Designing a small binder for the phosphocarrier protein HPr

The target is HPr from Eubacteriales, a small protein that relays a phosphoryl group during bacterial sugar uptake.

Target sequence: MRQFDYVIKDPEGLHARPAGLLVQCAKECTSKISISTSQASADAKKLFKVMGLGVASGEKFTVTVEGKDEAVDSDKIRAFLEANL

The binder is an 85-residue miniprotein that begins as follows: SKYAKITKKQLKKLFSLITKGIPKKNKDEIAMFKFQLKEIDEIDDSDKDIVVNFSLLPQAKKMKKSKSKNAQKFVKLLNELVASQ

Predicted structure:
């Protein structure tokens, strides 16, 4: 299991466009990936569950990656977040 | 944050207008919204209002000055739906 925190830098938060890109990135992974806030958790492969988290700009969430490819998949998700959010 | 109660049919219309309102040269952006349009049938009722607030209001601000007729139809429809709440 790999786990890391991320703070959203996008001034509009986790809105439709970056949420869609994140979900597409997660769907390329074989690992089980979840995104958790203090309020809720979502399967990162379910677009409208991710959008339903309502992550605002400057808000922290936790990514959890679990599977045989968890190291590679965790790095991929982190790199995506750093580049896009 | 403001919420708007909308039907899945109205949400599909909004995302369709966004897709048609994006310049055709921006193929990756169009593909992203087409992906999101396909995912709408899986929305839980608890997620719809957050989708409008976190996903569509920022997009409407971005498209407000667009010369595309479909972008202007999106902005108008979204504003009408929000105002009816």
């Amino acid at each position: 299991m790999r786990q890391f925190d991320y703070v959203i830098k996008d001034p509009e938060g986790l809105h439709a466009r970056p949420a869609g890109l994140l979900v597409q990135c997660a769907k390329e992974c074989t690992s089980k990936i979840s995104i958790s806030t203090s309020q809720a958790s979502a399967d990162a492969k379910k677009l409208f569950k991710v959008m339903g988290l309502g992550v605002a700009s400057g808000e922290k969430f936790t990514v959890t990656v679990e599977g045989k490819d968890e190291a590679v998949d965790s790095d991929k998700i982190r790199a995506f977040l750093e580049a896009n959010l | 944050s403001k919420y708007a109660k909308i039907t899945k049919k109205q949400l599909k219309k909004l995302f369709s207008l966004i897709t048609k309102g994006i310049p055709k040269k921006n193929k990756d952006e169009i593909a992203m919204f087409k992906f999101q349009l396909k995912e709408i049938d899986e929305i839980d009722d608890s997620d719809k209002d957050i989708v409008v607030n976190f996903s569509l209001l920022p997009q409407a601000k971005k498209m407000k000055k667009s010369k595309s007729k479909n972008a202007q139809k999106f902005v108008k429809l979204l504003n009408e739906l929000v105002a009816s709440q």

The site spans two helical stretches of the target, from Ala16 to Lys27 and from Leu47 to Gly52, along with nearby loop residues. The binder faces it with its second and third helices and the loop between them. All structures and outcomes here come from a computational model, and none has been checked by experiment.

Each mutant carries two replacements in the binder and is compared with the current lead, the best design up to that point, which at first is the starting design.

Binder Asp44, in the loop, forms a salt bridge with target Lys49, while binder Lys62 sits near the like-charged target Arg17. What happens with Asp44 to Phe and Lys62 to Tyr?

Prediction: Binding is expected to be much weaker, and the model cannot place the mutant reliably. Losing the salt bridge may cost more than relieving the repulsion gains, though the two effects cannot be separated.

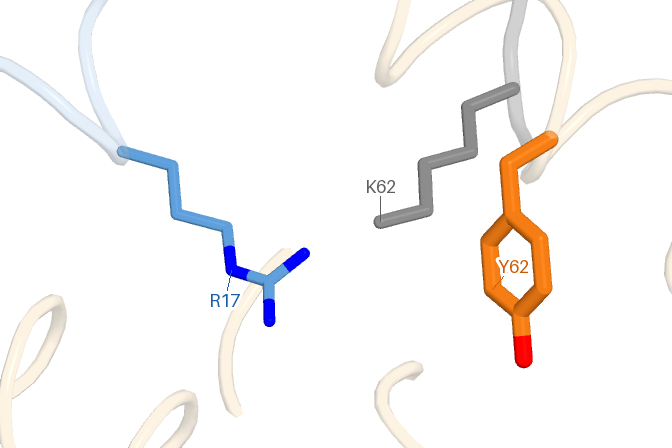
Lys62 to Tyr near target Arg17, with the old side chain in gray, the new one in orange and target residues in blue. These views use one predicted model apiece and draw its polar contacts as dashes; some don't hold up in repeat predictions, and the text doesn't count them.

In the binder's second helix, Phe33 has no lasting contact with the target, and Glu39 rests against target Leu47 and Phe48. How do Phe33 to Ile and Glu39 to Leu fare?

Prediction: The pair is predicted to be very damaging and leaves no dependable pose. Leucine seems a reasonable partner for these nonpolar residues, so the old contacts offer no clear explanation.

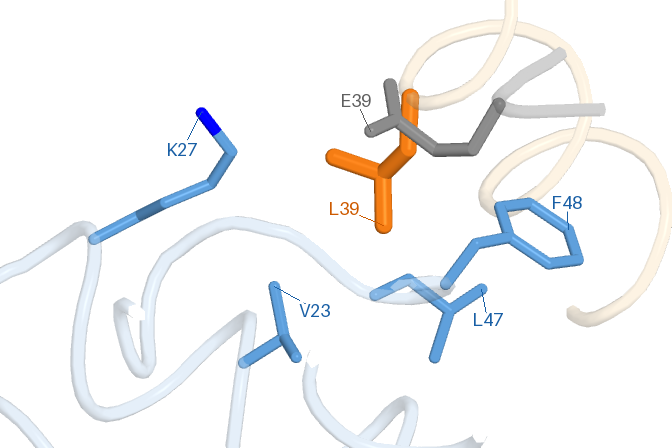
Glu39 to Leu, with target Val23, Lys27, Leu47 and Phe48.

Binder Glu29 touches target Arg17, and binder Met32 lies on target Gly20 and Leu21. What follows from Glu29 to Lys and Met32 to Val?

Prediction: These are expected to hurt, and the binder's position becomes uncertain. Lysine may repel the arginine, and valine has less reach than methionine.

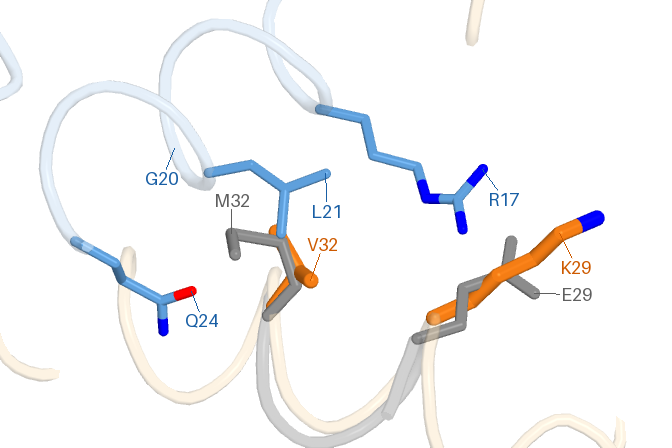
Met32 to Val and Glu29 to Lys, with target Arg17, Gly20, Leu21 and Gln24.

Binder Glu39 lies against target Leu47 and Phe48, while Asp47, in the binder's third helix, only grazes target Lys49. What do Glu39 to Pro and Asp47 to Gln do?

Prediction: Predicted binding is far weaker, with no trustworthy arrangement of the two proteins. Proline probably disturbs the second helix, and glutamine removes a negative charge near the lysine.

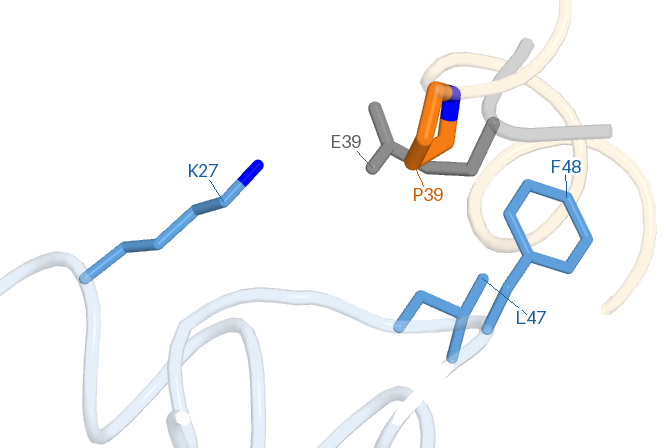
Glu39 to Pro, with target Lys27, Leu47 and Phe48.

Binder Gln36 hydrogen-bonds to the backbone of target Ala16 and touches target Leu47. Binder Phe54 covers target Gly54 and Ala56. What comes of Gln36 to His and Phe54 to Trp?

Prediction: Both together are predicted to be tolerated, and the current lead stays. His36 bonds to the backbone of target Gly20 instead and touches target Val23 and Leu47. Trp54 makes no steady contact, but binder Leu56 reaches target Ala16, so gains and losses may cancel.

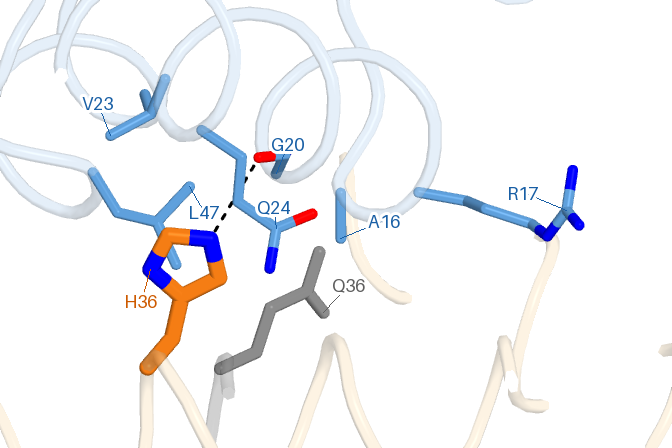
Gln36 to His, with target Ala16, Arg17, Gly20, Val23, Gln24 and Leu47.

Binder Glu42 brushes target Lys46, and binder Ile43, in the loop, leans on target Phe48. Do Glu42 to Leu and Ile43 to Phe change anything?

Prediction: Little difference is expected, and neither is kept. Leu42 has no stable partner, while Phe43 still meets target Phe48, apparently doing much the same job as isoleucine.

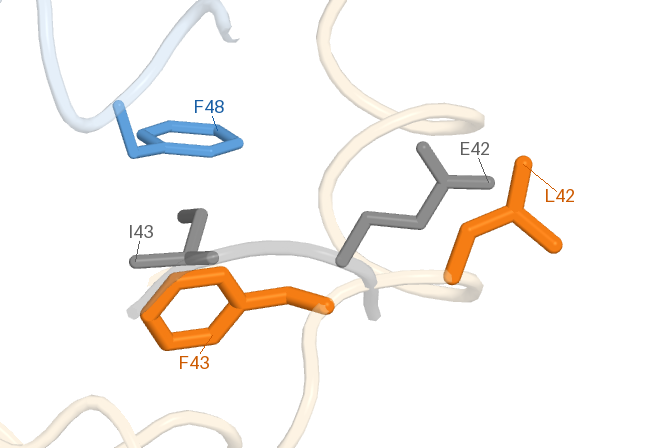
Ile43 to Phe and Glu42 to Leu, with target Phe48.

Binder Glu39 contacts target Leu47 and Phe48, and Ile50, in the binder's third helix, sits on target Gly52. What is the effect of Glu39 to Leu with Ile50 to Thr?

Prediction: Predicted binding is much stronger, and this mutant becomes the current lead. The binder shifts, with Thr50 fitting against target Phe48, Met51 and Gly52, and Leu39 touching target Leu47. Binder Ser46 gains a hydrogen bond to target Lys49, and binder Gln36 trades its backbone bond for contact with target Phe48. The smaller threonine may let the helix settle differently. Leu39 also appeared in a much poorer mutant, so it does not guarantee a gain.

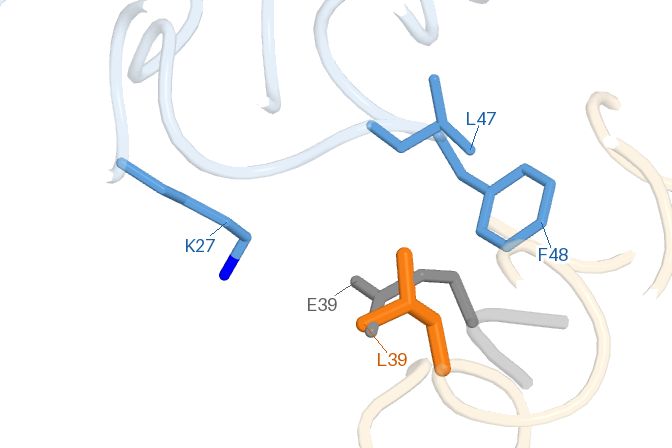
Glu39 to Leu, with target Lys27, Leu47 and Phe48.

Binder Ser46 now hydrogen-bonds to target Lys49, while binder Phe54 only skims target Met51 and Gly52. What about Ser46 to Leu and Phe54 to Leu?

Prediction: The combination is expected to hurt badly. Leu46 touches target Lys49 but cannot hydrogen-bond to it, and Leu54 meets target Met51. Binder Thr50 loses target Phe48, suggesting that the third helix sits less well.

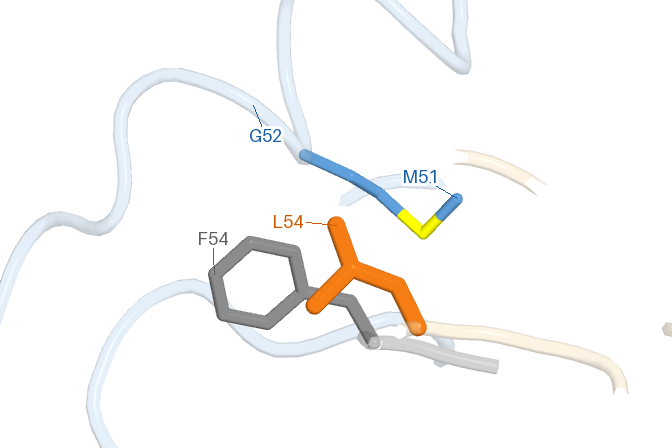
Phe54 to Leu, with target Met51 and Gly52.

Binder Asp44 pairs with target Lys49, and binder Val51 presses on target Phe48. How does the design respond to Asp44 to Gln and Val51 to Asn?

Prediction: A large loss of binding is predicted. Gln44 holds no steady contact, Asn51 bonds to the backbone of target Gly52, and the binder moves, taking its Phe35 off target Leu47. The new hydrogen bond seems poor compensation for a salt bridge and a nonpolar contact.

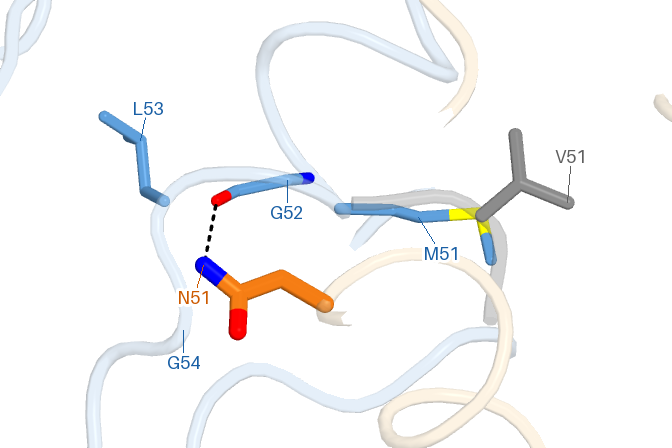
Val51 to Asn, with target Met51, Gly52, Leu53 and Gly54.

Binder Leu37 has no regular contact with the target, and binder Leu39 touches target Leu47. Where do Leu37 to Asn and Leu39 to Glu take the design?

Prediction: They are expected to help, and both enter the current lead. Asn37 stays out of the interface. The restored Glu39 forms a salt bridge with target Lys27 and lies along target Leu47 and Phe48, so its charged tip and carbon stem both appear useful. With position 39 back as it began, Thr50 looks the likelier source of the earlier gain.

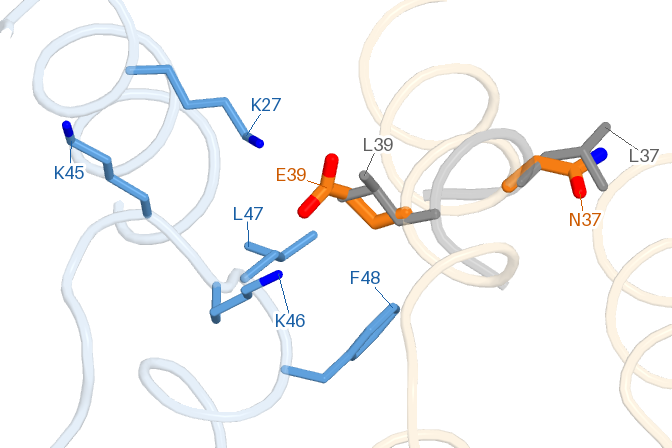
Leu39 to Glu and Leu37 to Asn, with target Lys27, Lys45, Lys46, Leu47 and Phe48.

Binder Met32 rests on target Arg17, and binder Ile43 on target Phe48. What results from Met32 to Phe and Ile43 to Ala?

Prediction: Predicted binding is about the same, so the current lead is unchanged. Phe32 touches target Ala16 as well as Arg17, while Ala43 hardly reaches target Phe48. One may offset the other, or neither may matter much.

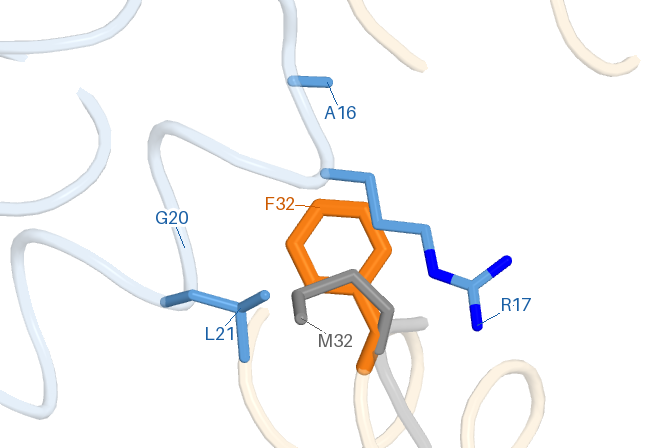
Met32 to Phe, with target Ala16, Arg17, Gly20 and Leu21.

Binder Ile43 contacts target Phe48. Binder Asp47 now lies against that ring too and makes a salt bridge with target Lys49. What happens with Ile43 to Phe and Asp47 to Leu?

Prediction: This mutant is predicted to be severely damaging, and no reliable pose emerges. Phe43 was tolerated in an earlier design, so suspicion falls on the lost aspartate.

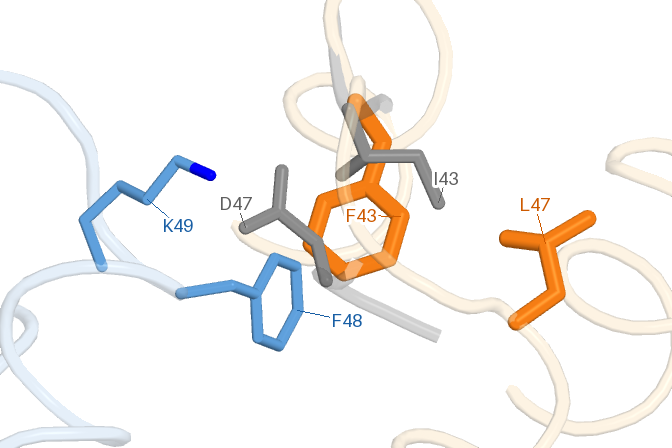
Asp47 to Leu and Ile43 to Phe, with target Phe48 and Lys49.

Binder Met32 touches target Arg17, and binder Phe54 now rests on target Met51. How do Met32 to Glu and Phe54 to Lys compare?

Prediction: Predicted binding is stronger, making this the current lead. Glu32 keeps the contact with target Arg17 and adds a salt bridge, while Lys54 still lies on target Met51. The charge pairing is a plausible cause, but the lysine may also contribute.

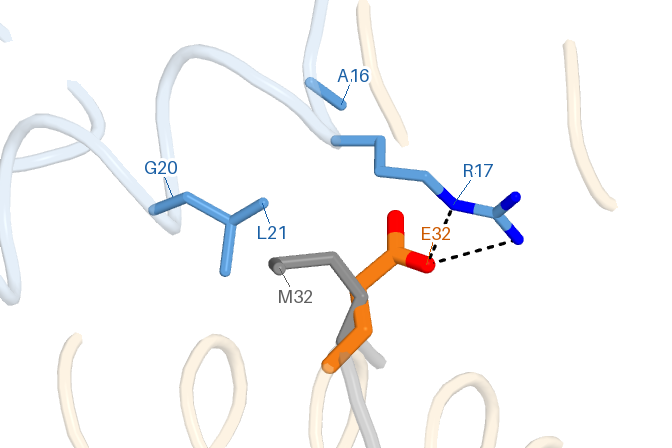
Met32 to Glu, with target Ala16, Arg17, Gly20 and Leu21.

Binder Glu39 pairs with target Lys27, bonds to the backbone of target Leu47 and touches target Phe48. Binder Glu42 now pairs with target Lys46. What do Glu39 to Tyr and Glu42 to Asp bring?

Prediction: They are expected to hurt a great deal. Tyr39 hydrogen-bonds to target Lys27 and keeps the nonpolar contacts, but the salt bridge and backbone bond are gone. Asp42 has no steady partner, and binder Phe35 loses target Lys27, perhaps because the tyrosine crowds it.

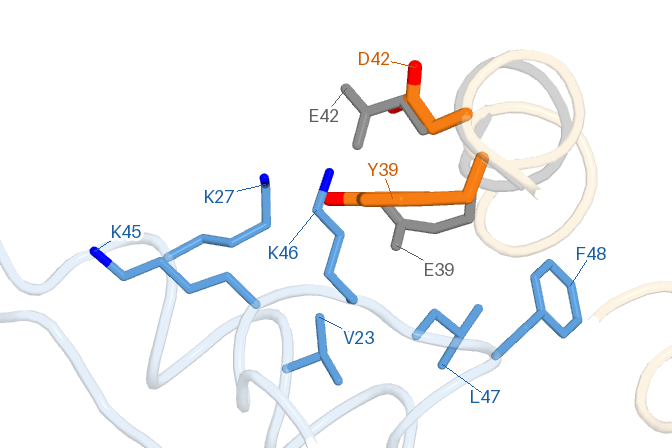
Glu39 to Tyr and Glu42 to Asp, with target Val23, Lys27, Lys45, Lys46, Leu47 and Phe48.

Binder Glu42 and Asp44 form salt bridges with target Lys46 and Lys49, respectively. What if their lengths are exchanged, through Glu42 to Asp and Asp44 to Glu?

Prediction: The exchange is predicted to be tolerated, without displacing the current lead. Glu44 keeps its salt bridge, though Asp42 only grazes target Lys46 and binder Ser46 loses its hydrogen bond. Charge seems to matter more than length at position 44, and Tyr39 now looks the likelier problem in the previous mutant.

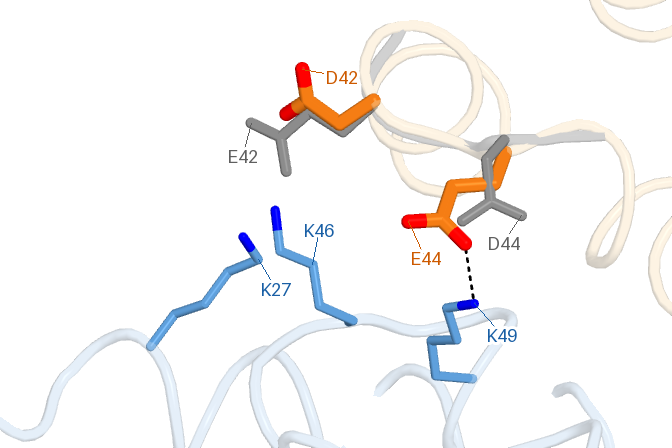
Glu42 to Asp and Asp44 to Glu, with target Lys27, Lys46 and Lys49.

Binder Phe35 nestles among target Gly20, Val23, Gln24, Lys27 and Leu47, while binder Asp44 pairs with target Lys49. What follows from Phe35 to His and Asp44 to Leu?

Prediction: Much weaker binding is expected, and the model finds no convincing placement. Histidine is smaller and more polar than phenylalanine, and leucine cannot pair with lysine. Either could be responsible.

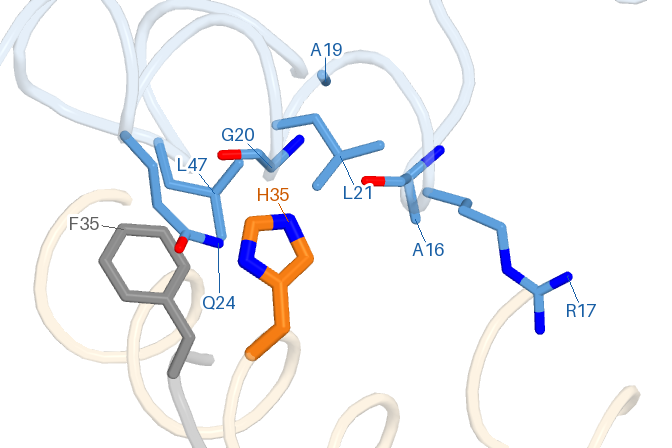
Phe35 to His, with target Ala16, Arg17, Ala19, Gly20, Leu21, Gln24 and Leu47.

Binder Glu29 no longer holds a steady contact, while binder Phe35 spans the target surface from Gly20 to Lys27 and reaches Leu47. How do Glu29 to Tyr and Phe35 to Leu perform?

Prediction: The pair is predicted to be highly damaging. Tyr29 just brushes target Arg17. Leu35 keeps target Gly20, Val23 and Leu47 but misses Gln24 and Lys27, which suggests that this spot needs the breadth of the phenyl ring.

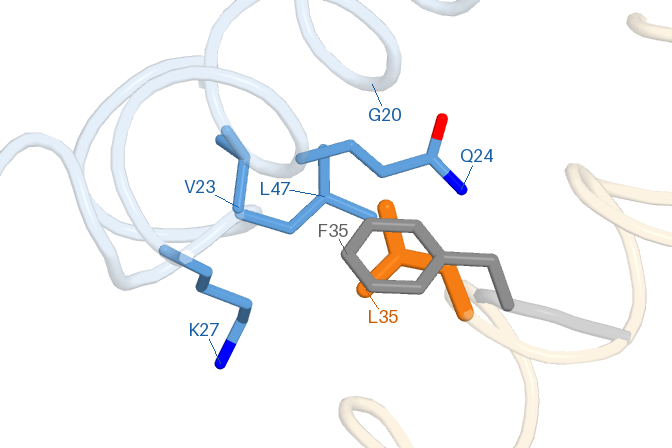
Phe35 to Leu, with target Gly20, Val23, Gln24, Lys27 and Leu47.

Binder Glu29 has no fixed partner, and binder Glu32 forms a salt bridge with target Arg17. What is the effect of Glu29 to Ile and Glu32 to Asn?

Prediction: No appreciable change is expected, and the current lead stands. Ile29 grazes target Arg17. Asn32 still touches that arginine and bonds to the backbone of target Ala16, which may make up for the lost salt bridge.

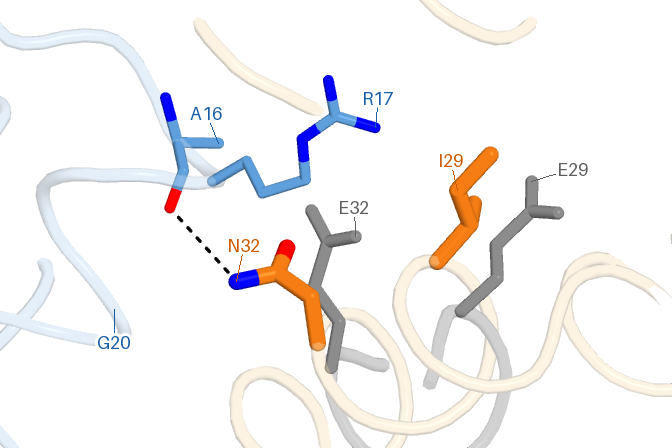
Glu32 to Asn and Glu29 to Ile, with target Ala16, Arg17 and Gly20.

The best design overall carries Met32 to Glu, Leu37 to Asn, Ile50 to Thr and Phe54 to Lys. Its interface is modelled with confidence, and its predicted binding is much stronger than at the start.

Final sequence: SKYAKITKKQLKKLFSLITKGIPKKNKDEIAEFKFQNKEIDEIDDSDKDTVVNKSLLPQAKKMKKSKSKNAQKFVKLLNELVASQ

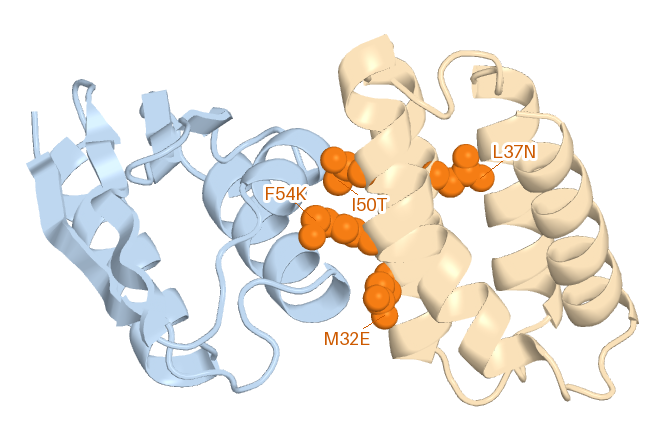
The final complex, with the target in pale blue, the binder in pale orange and side chains that differ from the start as orange spheres.

The predictions favor a binder that covers this target's nonpolar patches and meets the positive charges around them, although replacements made in pairs leave each residue's share uncertain. Binder Phe35 supplies a broad ring near target Val23 and Leu47. Binder Gln36, Ile40, Ile43 and Val51 surround target Phe48, with some latitude in size at position 43. At binder position 50, the small threonine appears to suit target Phe48, Met51 and Gly52.

Around that center, the predictions favor glutamate at binder position 39 for target Lys27, and acidic side chains at positions 44 and 47 for target Lys49, with Ser46 alongside. Binder position 32, facing target Arg17, does comparably with glutamate or asparagine, and the salt bridge from binder Glu42 to target Lys46 seems dispensable.

The changes to avoid, as predicted, are a smaller side chain at binder position 35, proline or tyrosine at 39, loss of the negative charge at 44 or 47, and probably leucine at 46, asparagine at 51 or a positive charge at 29.